Q: The target is a bacterial stress-response A/B barrel domain-containing protein.

Target sequence: MIRHIVMFKLKEFQTPAEKQAKMQEIKDKLEALINKIDVLKMIRVDFNCNPAETWDIILTTELPTLEDVNTYANHPEHVAVAKGIIGPVKADRACVDYEIL

Starting binder: SEQEEIDREMEAVMPRIRKLLKRLGAVVGEEDREDFEDLKGSLYAAAELYKQDDDDDRITPKGLLKQFKKMPKLLKKAIKKAKKKKAKKAKQ

Predicted complex (target, then binder):
Amino acid sequence: MIRHIVMFKLKEFQTPAEKQAKMQEIKDKLEALINKIDVLKMIRVDFNCNPAETWDIILTTELPTLEDVNTYANHPEHVAVAKGIIGPVKADRACVDYEIL
Amino acid sequence: SEQEEIDREMEAVMPRIRKLLKRLGAVVGEEDREDFEDLKGSLYAAAELYKQDDDDDRITPKGLLKQFKKMPKLLKKAIKKAKKKKAKKAKQ
Repeated sequence: MIRHIVMFKLKEFQTPAEKQAKMQEIKDKLEALINKIDVLKMIRVDFNCNPAETWDIILTTELPTLEDVNTYANHPEHVAVAKGIIGPVKADRACVDYEIL
Repeated sequence: SEQEEIDREMEAVMPRIRKLLKRLGAVVGEEDREDFEDLKGSLYAAAELYKQDDDDDRITPKGLLKQFKKMPKLLKKAIKKAKKKKAKKAKQ
């Protein structure tokens, strides 16, 4: 089993309310992928609560293999969210994959 | 170039996907309409954006093409399932 972790840093928003609404949309769209992508075994999106840190969102996923991570990444439902919804508001991205039992 | 070949293959598969999406839309029931429109929207968005640069090295035009090539089989299966569901309702 592979845990695939992604962090996002978002661009500036006009208001905190607009940022919160966009972050909630990203969470809802990403978590909905559990019902659309067979290789995706677990997904959750969490928000940074520490004002001393600058990363806004952490995405946690679990997939059986590294090949399945690539299948998930290139799945049209994921690409629509990643490029269509997150891409326009994303300032930075970081990723780590590690093996779990 | 490799990218030009990927673009040609995307252009070749998309008409078939569009045709199958039309057929699926004609048979899906109202209870599944929102899910169908979400799928349709996601496929068109991905096809429009697949060449756009992204800092996710995993998302590639070649990788997405591979998934799009699988879509006709998946859509045919979905059409058969929707037709069976419609026929079962007609008997009730």

A: Every structure and change in binding described here comes from a computer model's assessment of the variant, not from measurement.

Q: What do the binder mutations A46L and D56W do in the first step?

A: They make the design far less likely to bind, by the model. In the parent, A46 on the binder's second helix nestles against target P76 and V79, and loop residue D56 forms a salt bridge with target R93. The variant cannot be placed reliably on the target. Crowding by leucine and loss of the charge pair are both plausible causes. The starting design remains the parent.

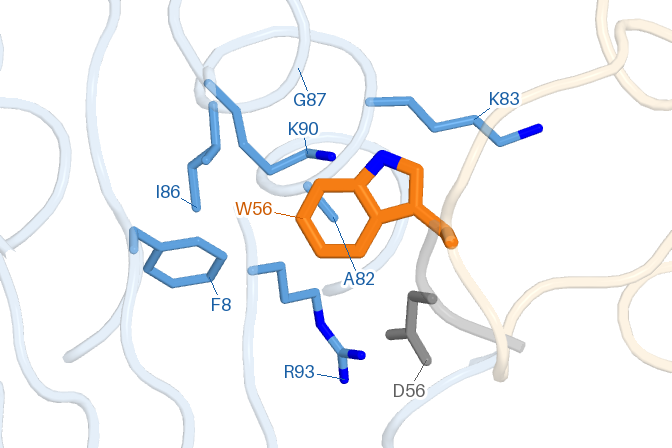
D56W near target K83, K90 and R93, with the old side chain gray, the new one orange and target residues blue. Each close-up shows one of several predicted models, with close polar atoms joined by dashes; some don't hold up in repeat predictions, and the text doesn't count them.

Q: How about L49S with R58I?

A: Predicted affinity is lower, so neither is kept. Serine still touches target K83, as leucine does. In the binder's loop, R58 lies against target V69, makes a backbone hydrogen bond with N74 and pairs with D97; isoleucine trades these for contact with target N70 and A73. Binder D55 also leaves target R93. The cost could come from the lost polar links, the smaller side chain at 49, or both.

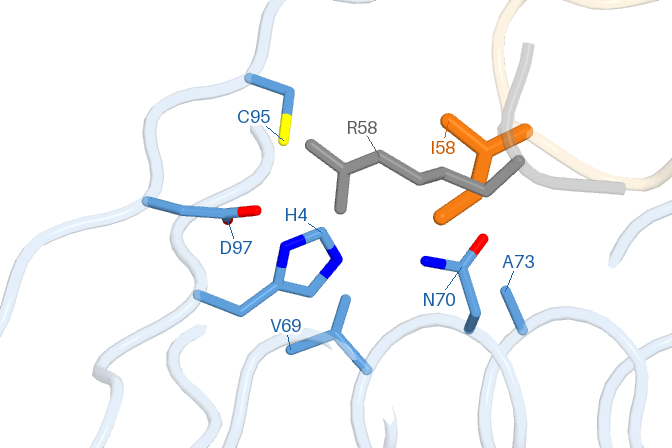
R58I among target V69, N70, A73 and D97.

Q: And Q52E together with I59H?

A: The modelled interface deteriorates, and the parent stays. Binder position 52 keeps its backbone hydrogen bond to target K83. I59 rests against target A73, H78 and K83, whereas histidine meets N74, V79 and K83. The loop's charge pairs shift too, with binder D57 replacing D55 at target K90. A polar ring may suit this spot poorly, though its effect is not separated from that of Q52E.

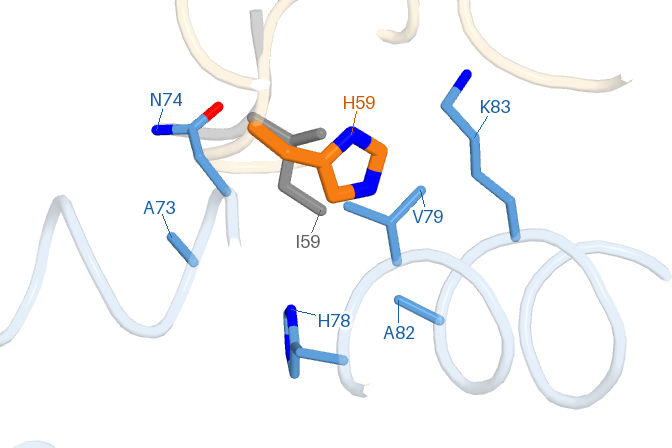
I59H with target A73, N74, H78, V79 and K83.

Q: What does L49G do alone?

A: It lowers predicted affinity and is dropped. Leucine, on the second helix, lies along target K83, while glycine offers only a backbone hydrogen bond to it. Binder I59 also slides from target A73 and K83 to V79. Lysine has a long hydrocarbon stem beneath its charged tip, and a nonpolar side chain probably helps by covering it.

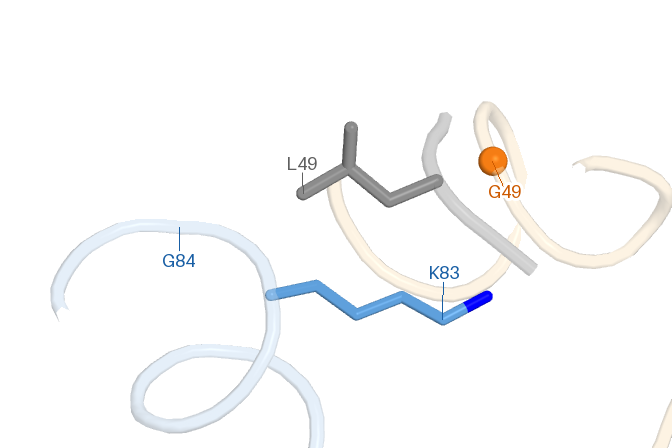
L49G beside target K83 and G84.

Q: What follows from L43F and K84A?

A: By the model, this variant is less likely to bind, and it is set aside. Phenylalanine on the second helix touches target P76 just as leucine does. Binder position 84, on the third helix, has no lasting contact with the target before or after. The contacts do not explain the decline.

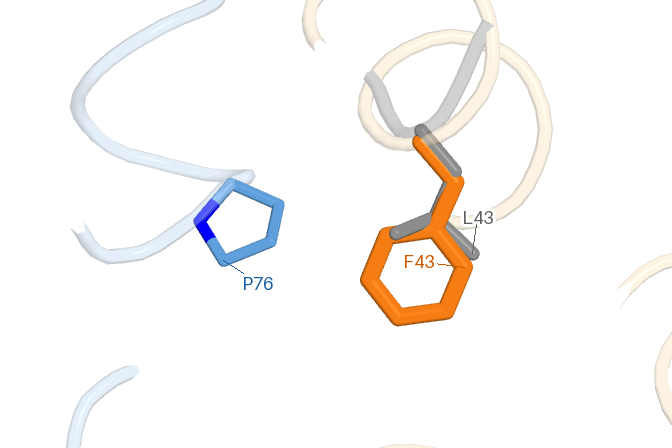
L43F next to target P76.

Q: What about D54E and D55P in the loop?

A: Predicted affinity is about the same, and the parent is retained. Glutamate preserves the salt bridge from binder position 54 to target K90 but no longer touches K83. Proline gives up D55's contacts with target K90 and R93, and binder D56 loses its salt bridge to R93. However, D55 also sits near the negative charge of target D92, so relief from that repulsion may offset the losses.

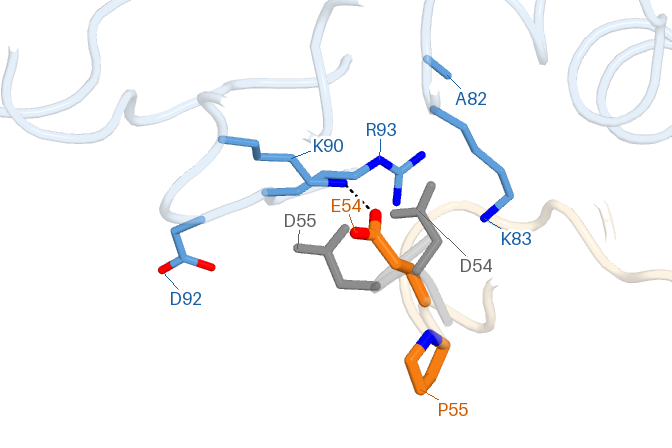
D54E and D55P with target K83, K90, D92 and R93.

Q: How does Q67E fare?

A: The modelled interface improves, and this design becomes the parent. Glutamine, on the binder's third helix, touches target N74 and P76. Glutamate lies against target T71, N74 and H75, while binder I59 lets go of target H78 and K83. The two side chains are nearly the same size, which suggests that a carboxylate suits this polar patch better than an amide.

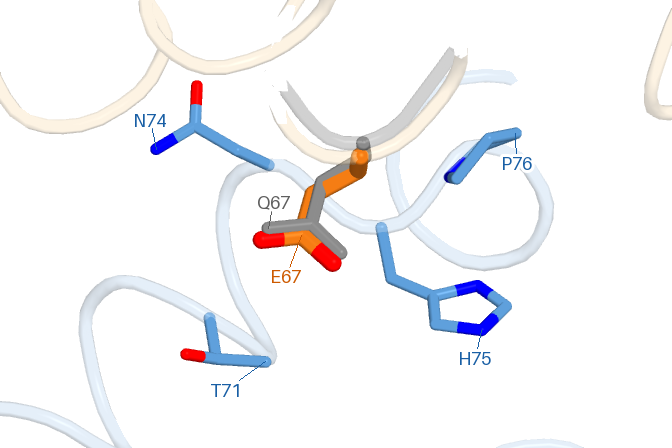
Q67E beside target T71, N74, H75 and P76.

Q: On that parent, what do R58N and F68R bring?

A: Predicted affinity is much higher, and both are carried forward with Q67E. N58 keeps the backbone hydrogen bond to target N74 but drops arginine's contacts with V69 and D97. Binder F68 touches target P76, whereas R68 has no consistent partner. The gains appear elsewhere: binder A45 meets target A80, binder M71 reaches target P76, and binder L64 shifts its packing from P76 to N74. The helices may be settling into a better fit, but neither mutation can be credited alone.

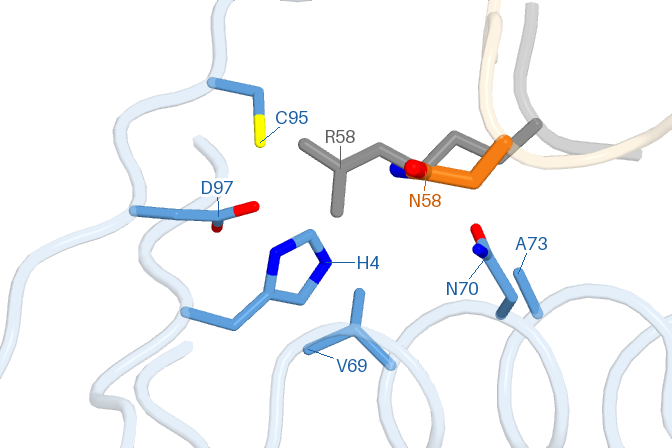
R58N near target V69, N70, A73 and D97.

Q: What happens with A46W and D55K?

A: The modelled interface deteriorates sharply, so the parent stands. Tryptophan loses alanine's contacts with target P76 and V79, and lysine loses aspartate's with target K90 and R93. Binder S42, A45 and Q52 also lose links, while binder E34 and D35 pair with target K29, suggesting a displaced binder. Tryptophan may be too large for its site, and lysine may be repelled by the basic patch.

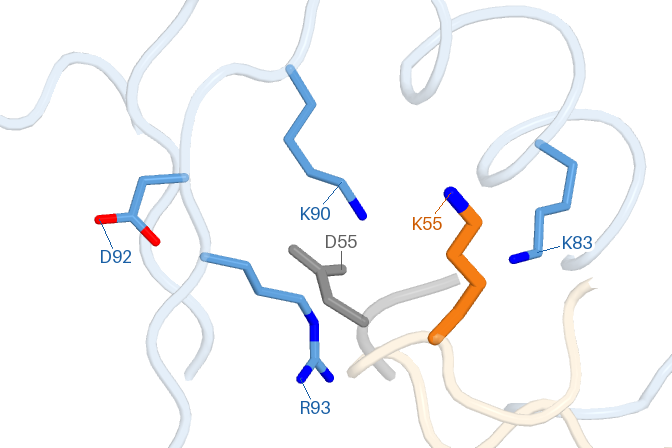
D55K with target K83, K90, D92 and R93.

Q: And if E67Q restores the binder's original glutamine?

A: Binding becomes less likely, by the model, and glutamate stays. Both side chains touch target T71, N74 and H75, so the partners alone do not explain the difference. Still, glutamate now outperforms glutamine in two backgrounds, supporting the inference that its charge matters.

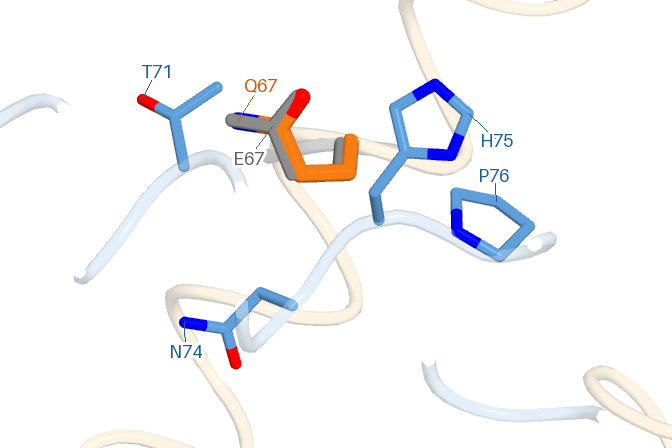
E67Q beside target T71, N74, H75 and P76.

Q: What comes of N58R with I59H?

A: Predicted affinity is far lower, and both are discarded. The parent's N58 makes a backbone hydrogen bond with target N74, and its I59 touches target A73. The variant has no trustworthy bound arrangement to compare. The result agrees with the earlier steps involving R58N and I59H, but those were paired changes too, so each one's share remains unknown.

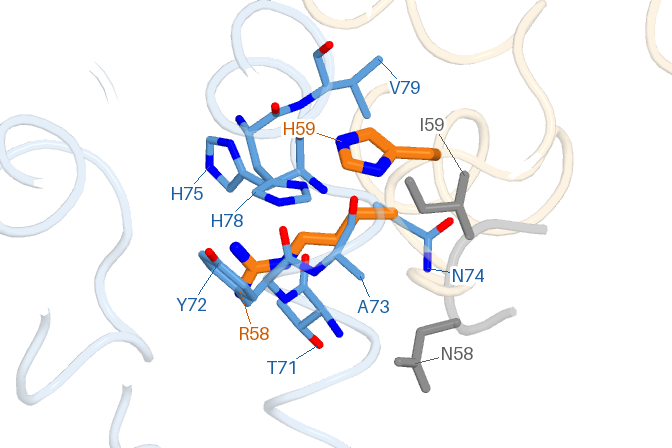
N58R and I59H, with the variant laid onto the earlier design's pose, near target A73, N74 and H78.

Q: What is the effect of E67D in the binder?

A: The design is much less likely to bind, by the model, so it is not kept. Glutamate reaches target T71, N74 and H75, but with aspartate no dependable complex emerges. Aspartate has the same charge on a chain one carbon shorter, so this position appears to need reach as well as charge.

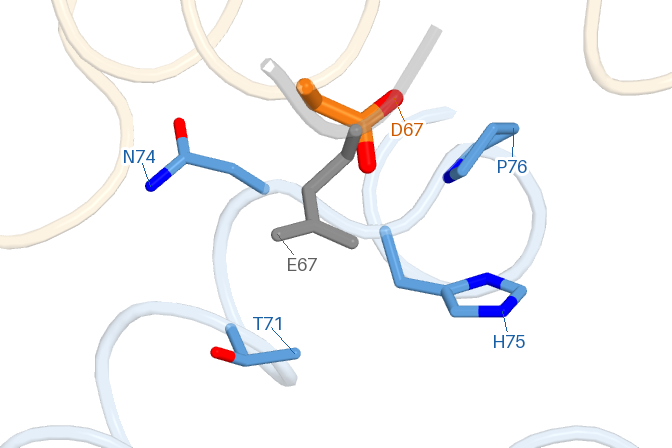
E67D with target T71, N74, H75 and P76.

Q: How do G63A and E67Y, on the binder's third helix, turn out?

A: There is a large drop in predicted affinity, and the parent is unchanged. Position 63 only grazes target N74 with either residue. Tyrosine hydrogen-bonds to target H75 and leans on H75 and P76, abandoning T71 and N74. Backbone hydrogen bonds from binder T60 to target N74 and from binder Y50 to target K83 disappear. Added bulk at either position may shift the helix, costing more than the new bond provides.

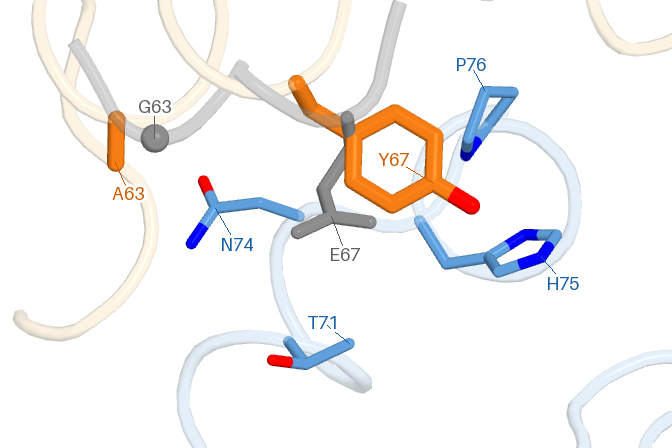
G63A and E67Y near target T71, N74, H75 and P76.

Q: What about L49D?

A: The modelled interface deteriorates badly, and leucine is retained. Aspartate might be expected to pair with target K83, yet it hardly reaches the residue that leucine rests against. Binder S42, A45 and A46 lose links to target E77, A80 and P76, respectively, and binder E34 and D35 again pair with target K29. Alongside the serine and glycine variants, this suggests that position 49 needs nonpolar bulk more than an opposite charge.

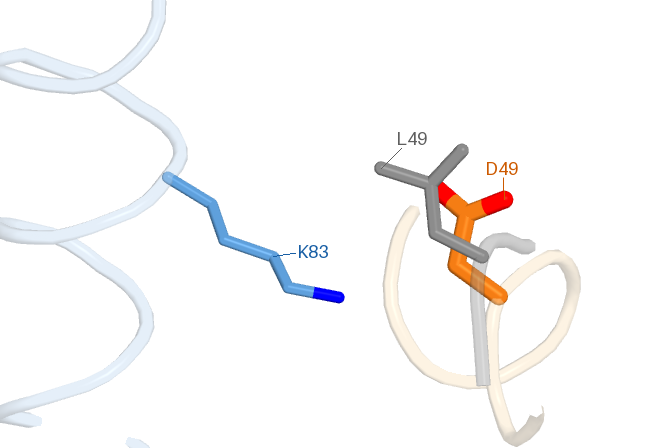
L49D beside target K83, with the old binder laid onto the new pose.

Q: And L39Y combined with A46L?

A: By the model, binding is far less likely, so neither goes forward. In the parent's second helix, L39 just brushes target E77 and A46 fits against target P76 and V79. The model finds no convincing placement for the variant. Each enlargement of A46 so far accompanies a large loss, which points to a tight space, although a second mutation is always present.

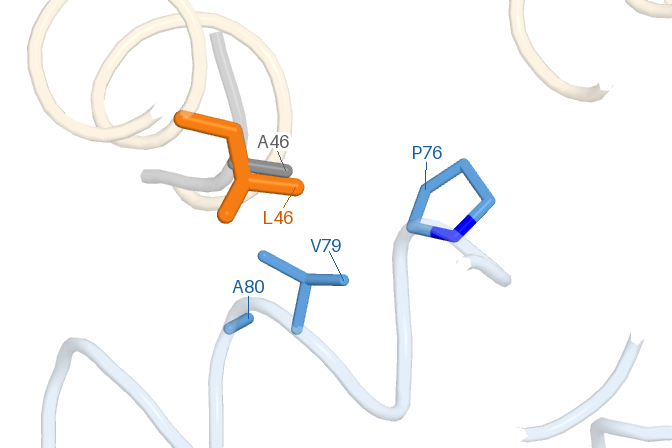
A46L facing target P76, V79 and A80.

Q: What do I59T and T60Q do?

A: Predicted affinity falls steeply, and the pair is rejected. In the parent's loop, I59 touches target A73 and T60 forms a backbone hydrogen bond with target N74. The variant's position is too uncertain for its contacts to be read. Less nonpolar surface at 59 or an altered loop shape at 60 could be responsible.

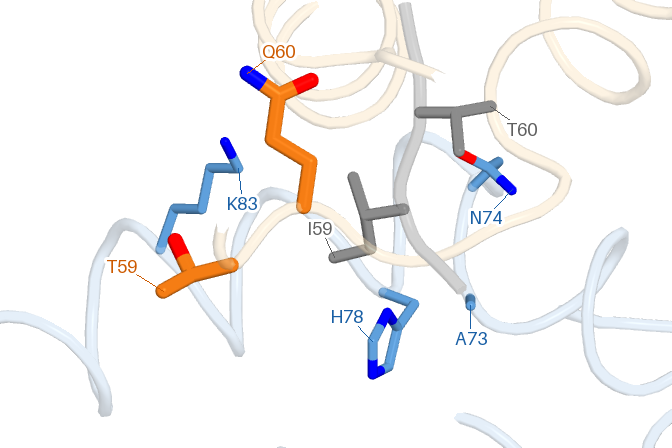
I59T and T60Q, with the variant laid onto the earlier design's pose, near target A73, N74, H78 and K83.

Q: How does the binder respond to D38W?

A: Its modelled interface deteriorates greatly, and the mutation is dropped. D38, on the second helix, only skims target K29 and K36. Tryptophan spreads over target E77, A80, V81 and I85, but binder S42 loses its hydrogen bond to target E77, binder A45 leaves target A80, and binder Y50 loses its backbone bond to target K83. The large ring seems to make its contacts at the expense of the helix's existing fit.

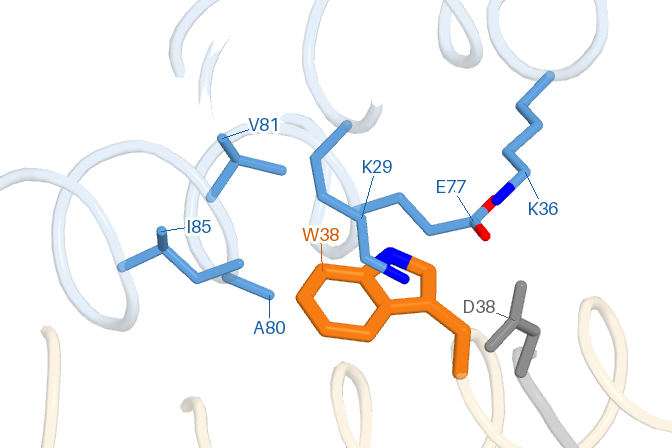
D38W with target K29, K36, E77, A80, V81 and I85.

Q: Which design comes out best overall?

A: The one carrying R58N, Q67E and F68R, whose predicted affinity is much higher than the starting binder's and whose interface is modelled with confidence.

Its sequence: SEQEEIDREMEAVMPRIRKLLKRLGAVVGEEDREDFEDLKGSLYAAAELYKQDDDDDNITPKGLLKERKKMPKLLKKAIKKAKKKKAKKAKQ

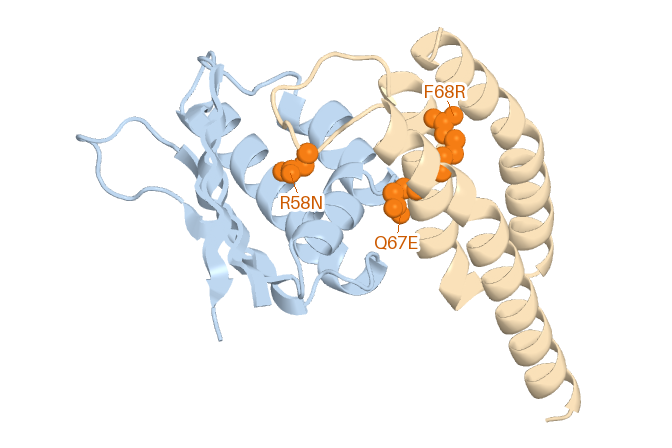
The whole final complex, with the target pale blue, the binder pale orange and side chains that differ from the start as orange spheres.

Q: What does this target want from a binder?

A: The predictions favor two helices and their connecting loop fitted closely around target residues T71 to K83. The clearest preferences, supported by single mutations, are binder E67, whose charge and length appear to suit target T71, N74 and H75, and nonpolar binder L49 against target K83.

On the second helix, the favored design has small A45 and A46 against target P76, V79 and A80, and S42 hydrogen-bonded to target E77. Nonpolar binder L43 and M71 cover target P76. Binder N58, T60 and L64 make backbone hydrogen bonds with target N74, and binder I59 touches target A73. N58 and R68 are favored as a pair. Binder K66 forms a salt bridge with the target's own E67, and the binder's acidic D54 to D56 face target K90 and R93, although 54 and 55 tolerate some change.

The predictions argue against tiny or polar residues at binder position 49, a shorter or neutral side chain at 67, and tryptophan at 38. Less certainly, since the mutations come in pairs, they also disfavor bulk at 46 and polar replacements at 59.